The target is the Malyl-CoA thioesterase protein from Alphaproteobacteria.

Target sequence (residues cited without a prefix): MSDLVNLGAEAKVKYLDGDFIIEIPGTHVFCAVTGKPILMEMLRYWNVDLQEPYIDAAASLQAEQQRQLPDT

Starting antibody Fv (heavy chain H: and light chain L:, each numbered sequentially): VH: EVQLEESGGGLVTPGGSLRLSCAASGYTSDSYWMSWVRQTPEKRLEWVAFIHTDISLTSYPDTVKGRFTISRDDAKNTLYLQMSSLQSEDTAMYYCTRYLGTSIKYWGRGTTLTVSS VL: QAVVTQESALTTSPGETVTLTCRSSTGAVTDGLKVNWVQEKPDHLFTGLIGATSRRFAGVPVRFSGSLIGGKAALTITGAQTEDEAIYFCALRDSFQLVFGGGTKLTVL

Predicted complex (target, then binder):
Amino acid sequence: MSDLVNLGAEAKVKYLDGDFIIEIPGTHVFCAVTGKPILMEMLRYWNVDLQEPYIDAAASLQAEQQRQLPDT
Amino acid sequence: EVQLEESGGGLVTPGGSLRLSCAASGYTSDSYWMSWVRQTPEKRLEWVAFIHTDISLTSYPDTVKGRFTISRDDAKNTLYLQMSSLQSEDTAMYYCTRYLGTSIKYWGRGTTLTVSS
Amino acid sequence: QAVVTQESALTTSPGETVTLTCRSSTGAVTDGLKVNWVQEKPDHLFTGLIGATSRRFAGVPVRFSGSLIGGKAALTITGAQTEDEAIYFCALRDSFQLVFGGGTKLTVL
Repeated sequence: MSDLVNLGAEAKVKYLDGDFIIEIPGTHVFCAVTGKPILMEMLRYWNVDLQEPYIDAAASLQAEQQRQLPDT
Repeated sequence: EVQLEESGGGLVTPGGSLRLSCAASGYTSDSYWMSWVRQTPEKRLEWVAFIHTDISLTSYPDTVKGRFTISRDDAKNTLYLQMSSLQSEDTAMYYCTRYLGTSIKYWGRGTTLTVSS
Repeated sequence: QAVVTQESALTTSPGETVTLTCRSSTGAVTDGLKVNWVQEKPDHLFTGLIGATSRRFAGVPVRFSGSLIGGKAALTITGAQTEDEAIYFCALRDSFQLVFGGGTKLTVL
């Protein structure tokens, strides 16, 4: 069993159209769909209205589909 | 739908060990976070273990670190909590929980642990 | 570690609007904390109501809403029903840590 793998602190981020602002420094955020850590240098997908980051395009698409349907 | 069923609770003496099990079914692709949460006799809820079931990342509060171990048997869809060096303050109803994304949503009915001489 | 504080008990009547609050000892509850609300009914029946501060889970009645008010997280029940009589917990998440409030017992008379 492993403890938390060398992840630093979770960042607090304000997401904007085409950019984001780091309000509290950290190494990662968590994908709102998969719960996987997203290193800050790898963060490329998010929803501004919901303030949610996504690990990849598939997670982003899944989040959009879930908003159009009731929770599973 | 997600369903969670805990088992393995019972009476142990201080210093003893016990393993709790949680049979899980009804997974969705966005339901990777699981935790054990306990409710004390004083009705307080306390998080005691976390696992990301895809990447096997685990975390614990200081109150149980080194004594509790969360693990998963993916083939059986079963979550475990191995507890050792049990003390009276570990007496509680233990719940298996599952998250939707990063939000705690699904709870089992719980299994009772009593630590008493 | 943060101490999360909720009203210990609130009483309302069917049809009334009631707001439960959730405060953190470390400061204002901001959007970044992603607050959860959980309902406990007899006997030990726990269900998630709200995640990410304001997102109702599927199947949760629309009368439940989550928001931030005055530096606190808030759960508002608009038009309370007798079946809403329960204990409501809020939880704040920081990384993998989850800290629960003491719970608010809501009585609907």

All structures and binding outcomes here are computed predictions, and none comes from measurement.

Problem 1. The change L:F96V shrinks a CDR-L3 phenylalanine that rests against the target's Leu4 and Phe30. Is it true that this would leave binding unaffected?

Solution. No, predicted binding drops. The variant cannot be placed reliably on the target, so its contacts are unknown. In these surroundings, valine may cover the hydrophobic patch less well than the ring does. The starting antibody remains the working design.

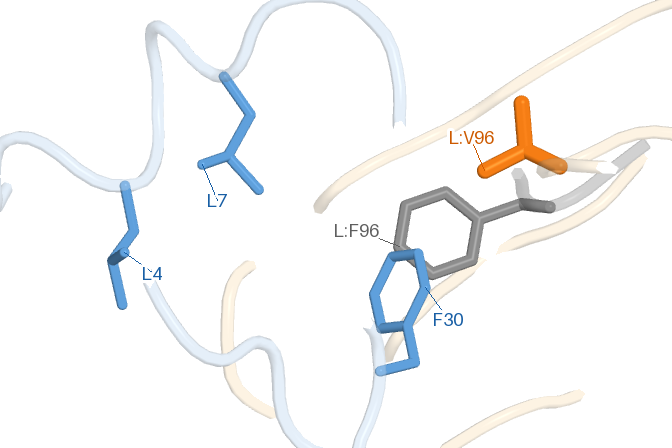
L:F96V beside target Leu4, Leu7 and Phe30, with the old side chain gray, the new one orange and target residues blue. Here and below, any dashes link polar atoms that lie close in one sampled model; the text counts only contacts that most of the models share.

Problem 2. A variant combines H:S29G, H:K105R and L:F57L. H:Ser29 in CDR-H1 hydrogen-bonds to Gln62, while H:Lys105 in CDR-H3 and L:Phe57 in CDR-L2 have no lasting target contact. Gain, loss or no change?

Solution. A predicted loss, and the changes are dropped. No dependable model of the complex emerges. A lost hydrogen bond or altered loop shapes could contribute, but the three effects cannot be separated.

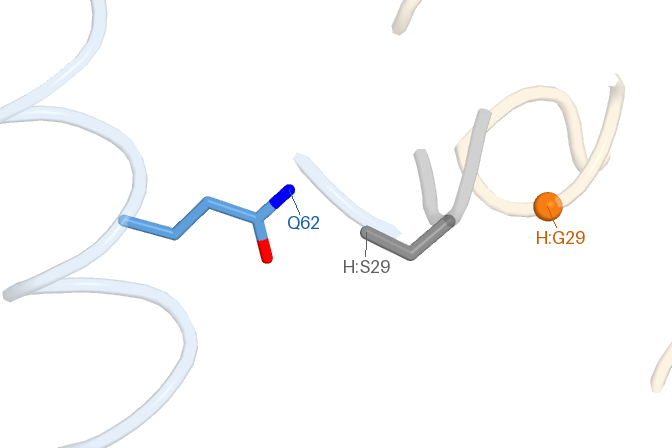
H:S29G near target Gln62, with the variant overlaid on the working design's pose.

Problem 3. H:Asp30 in CDR-H1 lies against Val33, H:Leu100 in CDR-H3 has no regular partner, and L:Phe96 covers Leu4 and Phe30. Is binding worse or better with H:D30E, H:L100V and L:F96L?

Solution. Worse, by prediction, so the working design stays. The pose is too uncertain to show new contacts. Each change preserves charge or hydrophobic character, which suggests that shape matters at one or more of these sites.

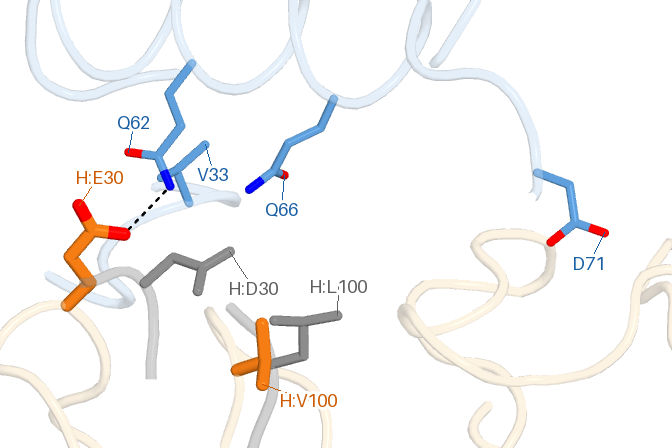
H:D30E and H:L100V with target Val33, Gln62, Gln66 and Asp71.

Problem 4. H:Ser29 bonds to Gln62, H:Ser56 in CDR-H2 makes no consistent contact, and H:Gly101 in CDR-H3 grazes Ala32 and Val33. Do H:S29G, H:S56V and H:G101N make the antibody stickier?

Solution. No, it is modelled as about equally sticky, and the variant is not kept. H:Gly29 gives up the Gln62 bond, H:Val56 finds no partner, and H:Asn101 still only grazes the same pair. The pose shifts, bringing H:Ile55 onto Lys36 and H:Leu57 onto Pro37, while H:Asp30 leaves Val33 and L:Lys34 loses its bond to the Gln51 backbone. Gains and losses may cancel, and the Gln62 bond appears dispensable.

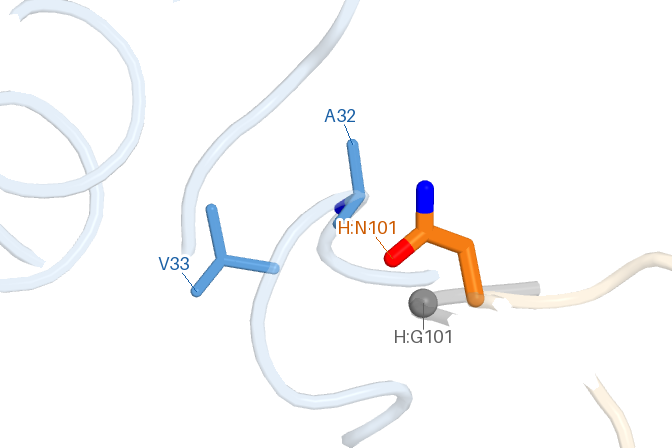
H:G101N beside target Ala32 and Val33.

Problem 5. L:Gly32 in CDR-L1 just brushes Lys12. Assume L:G32Y is introduced. Is binding predicted to drop?

Solution. No, it is predicted to rise, and L:G32Y enters the working design. The tyrosine lies against Lys12, Val13 and Glu23 and hydrogen-bonds to Glu23. As the pose adjusts, H:Tyr32 reaches Lys36, H:His52 moves its bond from the backbone of Thr34 to that of Gly35, H:Leu57 trades Leu4 for Leu7, and H:Asp30 leaves Val33. The ring probably helps by covering strand surface that glycine leaves bare, with a hydroxyl suited to the nearby carboxylate.

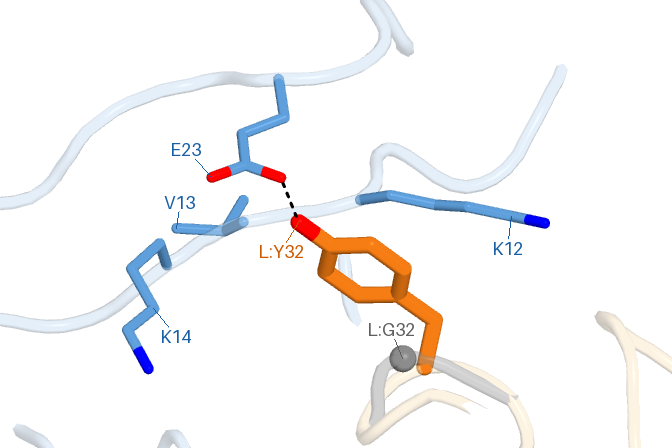
L:G32Y with target Lys12, Val13, Lys14 and Glu23.

Problem 6. L:Arg55 in CDR-L2 forms a salt bridge with Glu52, and L:Arg93 in CDR-L3 forms one with Glu10. Will L:R55K and L:R93L let the antibody engage the target more strongly?

Solution. No, less strongly in the prediction, and neither is kept. L:Lys55 preserves its bridge, but L:Leu93 loses touch with the target. Bonds from L:Ser95 to Glu10 and L:Lys34 to Gln51 also disappear, as does the H:Leu57 contact with Leu7. Losing the hold on Glu10 is a plausible cause, though neither change is tested alone.

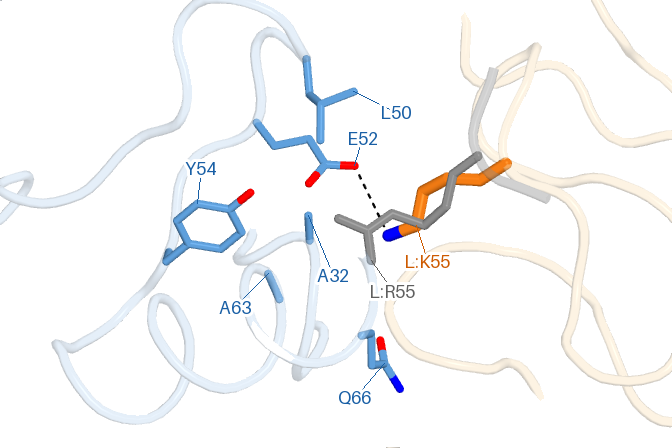
L:R55K among target residues including Leu50, Glu52 and Tyr54.

Problem 7. H:Ser56 skims Asp3, and L:Asp31 in CDR-L1 skims Gln51. Is it true that H:S56T with L:D31Y would leave binding unaffected?

Solution. Yes, predicted binding is essentially unaffected, and the working design stands. L:Tyr31 meets Val13, Lys14 and Gln51 and hydrogen-bonds to Glu23. H:Thr56 has no stable contact, and H:Leu57 leaves Leu7. The added contacts bring no net benefit, for reasons the structure does not settle.

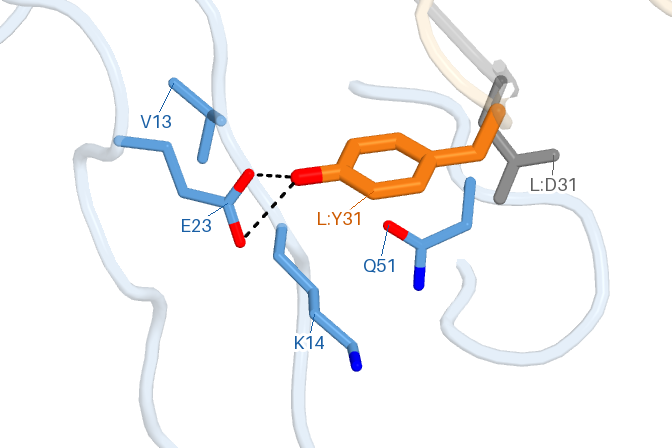
L:D31Y with target Val13, Lys14, Glu23 and Gln51.

Problem 8. L:Arg56 in CDR-L2 makes a salt bridge with Asp71. Gain, loss or no change from L:R56K?

Solution. No change is predicted, and arginine stays. Lysine does not maintain the bridge, and H:Leu57 moves from Leu7 to Leu4. Asp71 sits near the end of the target chain, where a probably mobile, water-exposed charge pair may be worth little.

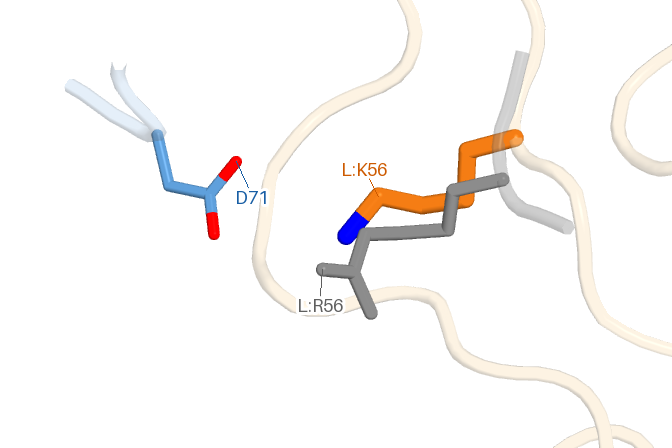
L:R56K near target Asp71.

Problem 9. H:Ser56 touches Asp3 only lightly. Is binding worse or better with the much larger side chain of H:S56Y?

Solution. Neither; computed binding is unchanged, and the change is not adopted. The tyrosine settles on no target residue. An aromatic ring presumably adds little without a surface to lie against.

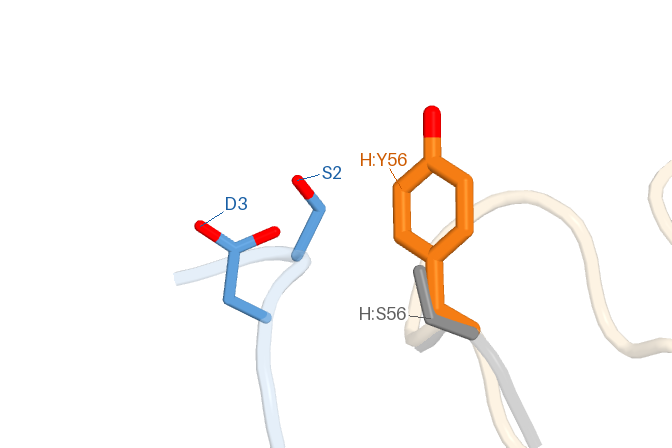
H:S56Y near target Ser2 and Asp3.

Problem 10. H:Ile55 in CDR-H2 nestles against Leu4 and Pro37. Does H:I55F make the antibody stickier?

Solution. No, it is predicted to be less sticky, so isoleucine stays. Phenylalanine keeps Pro37 but loses Leu4, while H:Tyr32 comes off Lys36 and H:Leu57 off Leu7. Both side chains are hydrophobic, so the likely issue is shape: a broad, flat ring seems to fit less well than a compact, branched chain.

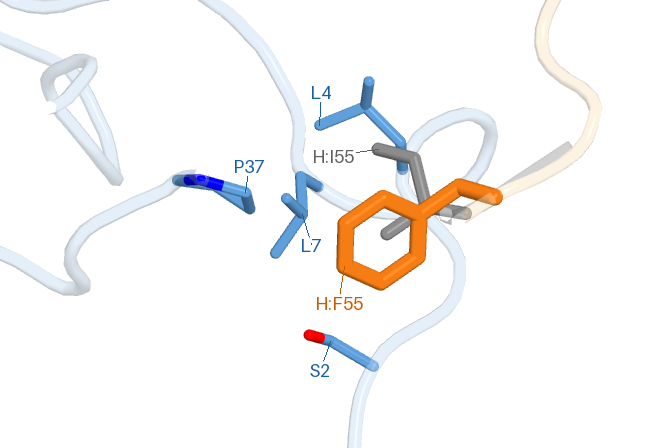
H:I55F with target Ser2, Leu4, Leu7 and Pro37.

Problem 11. H:Tyr32 in CDR-H1 leans on Lys36, L:Tyr32 engages Lys12, Val13 and Glu23, and L:Arg56 pairs with Asp71. Assume H:Y32T, L:Y32K and L:R56W are introduced. Is binding predicted to drop?

Solution. Yes, it is predicted to drop steeply, and the variant is discarded. It has no trustworthy pose. Removing both tyrosines probably costs packing, and lysine at L:32 could repel Lys12, but no single change can be blamed.

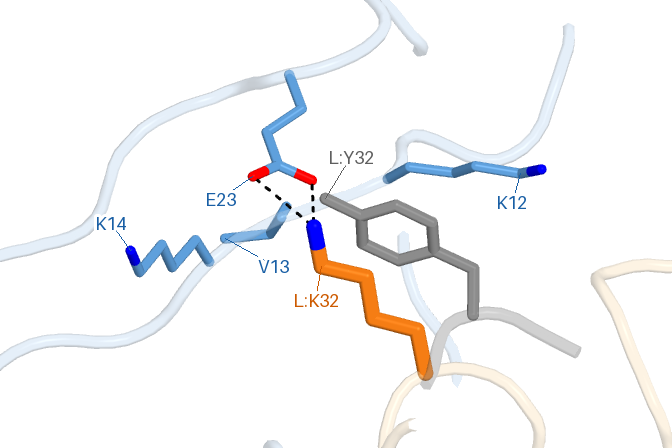
L:Y32K with target Lys12, Val13, Lys14 and Glu23.

Problem 12. H:Ser56 brushes Asp3, and L:Ser54 in CDR-L2 has no persistent contact. Will H:S56D and L:S54G let the antibody engage the target more strongly?

Solution. Yes, more strongly in the prediction, and both join the working design. Neither new residue holds the target itself. Elsewhere, H:Asp54 gains packing against Lys36, L:Thr30 hydrogen-bonds to Lys12, and L:Asp31 rests against Lys12. In exchange, L:Tyr32 and L:Asp94 let go of Lys12, and L:Lys34 releases Gln51. An indirect effect on loop shape or charge is possible, but the contacts give no clear explanation.

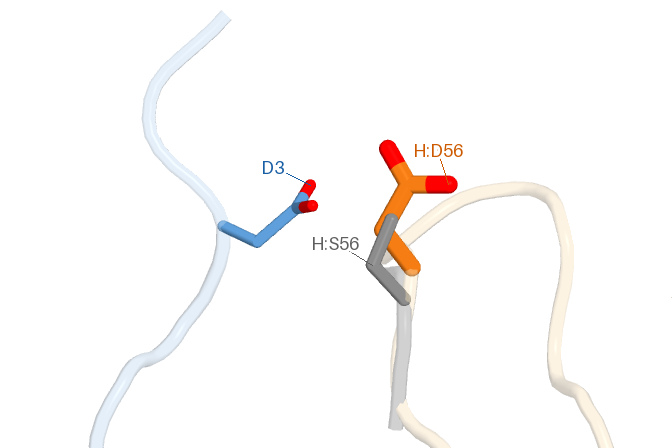
H:S56D near target Asp3.

Problem 13. H:Asp56 has no regular partner, while the backbone of L:Ser95 in CDR-L3 hydrogen-bonds to Glu10. Is it true that H:D56H with L:S95K would leave binding unaffected?

Solution. No, predicted binding falls sharply, and both are rejected. H:His56 also lacks a partner, and L:Lys95 merely grazes Ala9 and Glu10, without the backbone bond. L:Tyr32 regains Lys12, but L:Thr30 and L:Asp31 lose it, and L:Leu33 leaves Gln51. Placing lysine near a glutamate does not ensure a salt bridge. The lost bond may matter, as may removing the aspartate.

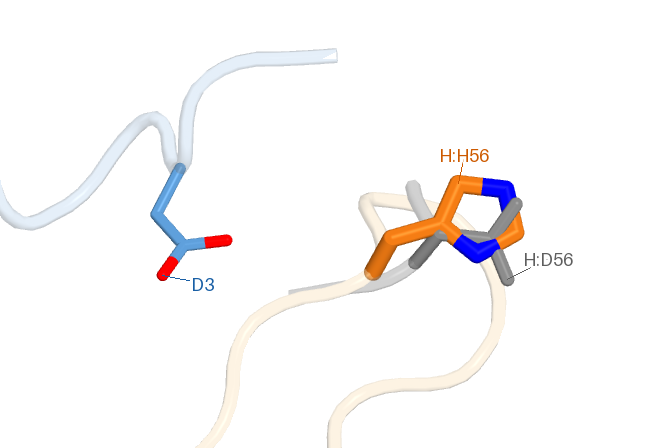
H:D56H near target Asp3.

Problem 14. H:Ile55 sits against Pro37, and H:Thr102 in CDR-H3 lightly touches Phe30, Cys31, Ala32 and Gly35. Gain, loss or no change from H:I55H with H:T102W?

Solution. A large predicted loss, so the working design stays. H:Trp102 presses against Phe30 and Gly35 and bonds to the Gly35 backbone, but H:His55 loses Pro37. In the shifted pose, H:Trp33 leaves Phe30 and H:Tyr32 leaves Lys36. H:His52 switches its bond to Thr34, and it and H:Asp54 gain interactions with Lys36. The new tryptophan may displace H:Trp33, and histidine may suit Pro37 poorly; either could contribute.

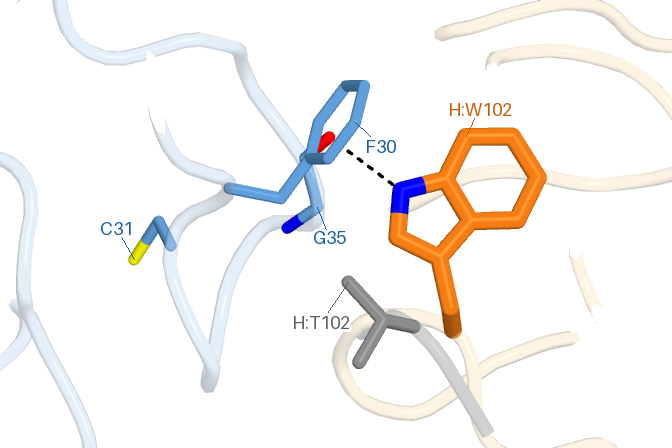
H:T102W with target Phe30, Cys31 and Gly35.

Problem 15. L:Ala52 in CDR-L2 scarcely reaches Glu52, and L:Phe96 rests on Phe30. Is binding worse or better with L:A52L and L:F96W?

Solution. Worse, as modelled, and neither is kept. L:Leu52 only skims Ala32 and Glu52, and L:Trp96 keeps Phe30 without adding a partner. L:Tyr32 gains contact with Lys12 and a bond to Glu23, and L:Asp94 bridges to Lys12. However, L:Thr30 and L:Asp31 lose Lys12, and L:Leu33 loses Gln51. The extra bulk seems to rearrange the light chain's contacts without improving the fit.

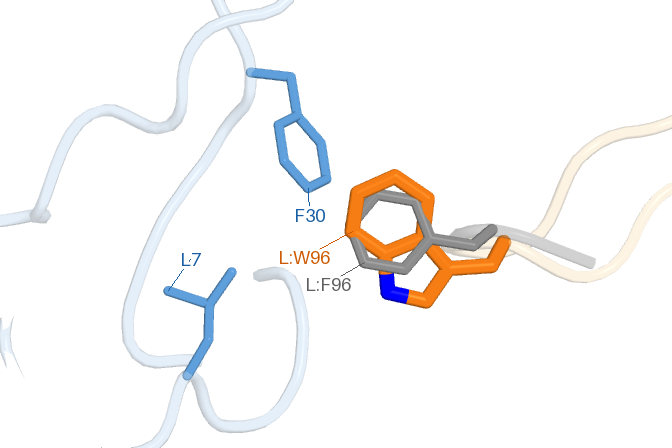
L:F96W beside target Leu7 and Phe30.

Problem 16. H:His52 in CDR-H2 bonds to the Gly35 backbone, L:Leu33 in CDR-L1 lies against Gln51 and Glu52, and L:Phe96 contacts Phe30. Do H:H52L, L:L33D and L:F96V make the antibody stickier?

Solution. Yes, it is predicted to be stickier, and all three are carried forward. H:Leu52 only brushes Gly35, Lys36 and Pro37, and L:Asp33 has no lasting contact, but L:Val96 reaches both Leu4 and Phe30. The pose shifts, with H:Asp54 forming a salt bridge to Lys36 and H:Leu57 settling on Asp3 and Leu4. L:Thr30 and L:Asp31 release Lys12, and L:Lys34 loses a bridge to Glu10. L:F96V alone is unfavorable in the starting antibody, so its effect may depend on its neighbors and the pose, or the other changes may outweigh its cost.

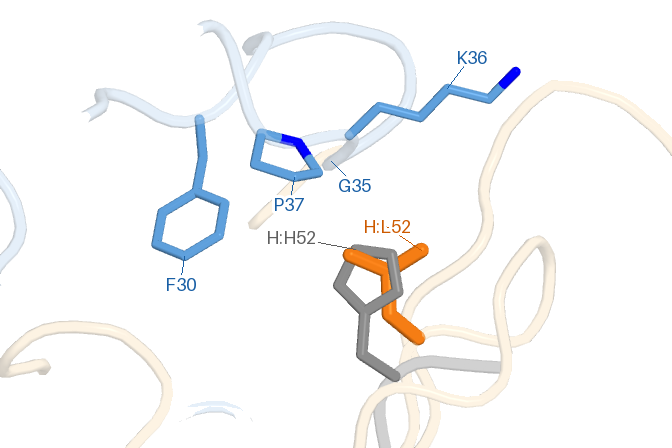
H:H52L with target Phe30, Gly35, Lys36 and Pro37.

This last variant is the best overall, with a confidently modelled interface and far better predicted binding than the start. It carries H:H52L, H:S56D, L:G32Y, L:L33D, L:S54G and L:F96V.

Final sequence: VH: EVQLEESGGGLVTPGGSLRLSCAASGYTSDSYWMSWVRQTPEKRLEWVAFILTDIDLTSYPDTVKGRFTISRDDAKNTLYLQMSSLQSEDTAMYYCTRYLGTSIKYWGRGTTLTVSS VL: QAVVTQESALTTSPGETVTLTCRSSTGAVTDYDKVNWVQEKPDHLFTGLIGATGRRFAGVPVRFSGSLIGGKAALTITGAQTEDEAIYFCALRDSVQLVFGGGTKLTVL

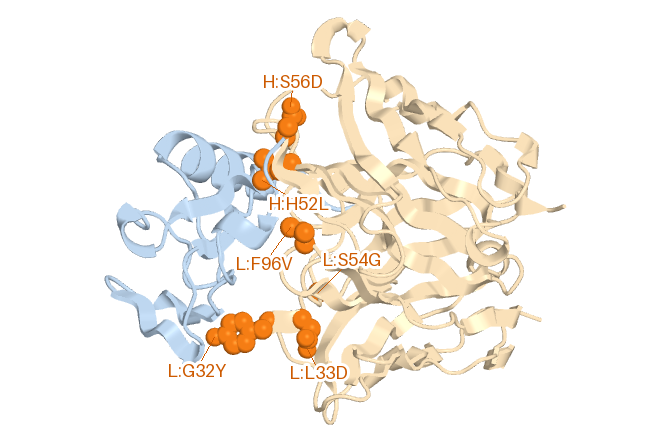
The final complex, with the target pale blue, the antibody pale orange and side chains that differ from the start as orange spheres.

Against this target, the predictions favor tyrosine at L:32, covering Lys12, Val13 and Glu23 and hydrogen-bonding to Glu23. It is the only gain traced to a single change. They also favor hydrophobic cover for Leu4 and Phe30, supplied by H:Trp33, H:Leu57 and L:Val96, although the preferred size at L:96 appears to depend on context. H:Trp33 also bonds to the Gly35 backbone, H:Tyr32 lies on Thr34 and Lys36, and H:Thr58 pairs backbone to backbone with Ser2 and Leu4, with H:Ser59 against Leu4.

Around these contacts, the favored design matches charges: H:Asp54 with Lys36, L:Asp94 with Lys12 and L:Arg55 with Glu52. L:Ser95 keeps its backbone bond to Glu10, while the L:Arg56 bridge to Asp71 seems optional. H:Asp56 and L:Gly54 are favored as a pair despite making no direct contact.

The predictions argue against replacing H:Ile55 with a ring. Less certainly, since these changes come in groups, they disfavor removing the two position-32 tyrosines, or placing leucine at L:93, lysine at L:95, or tryptophan at H:102 or L:96. Added bulk appears to pay only where it fills open space and leaves the main contacts intact.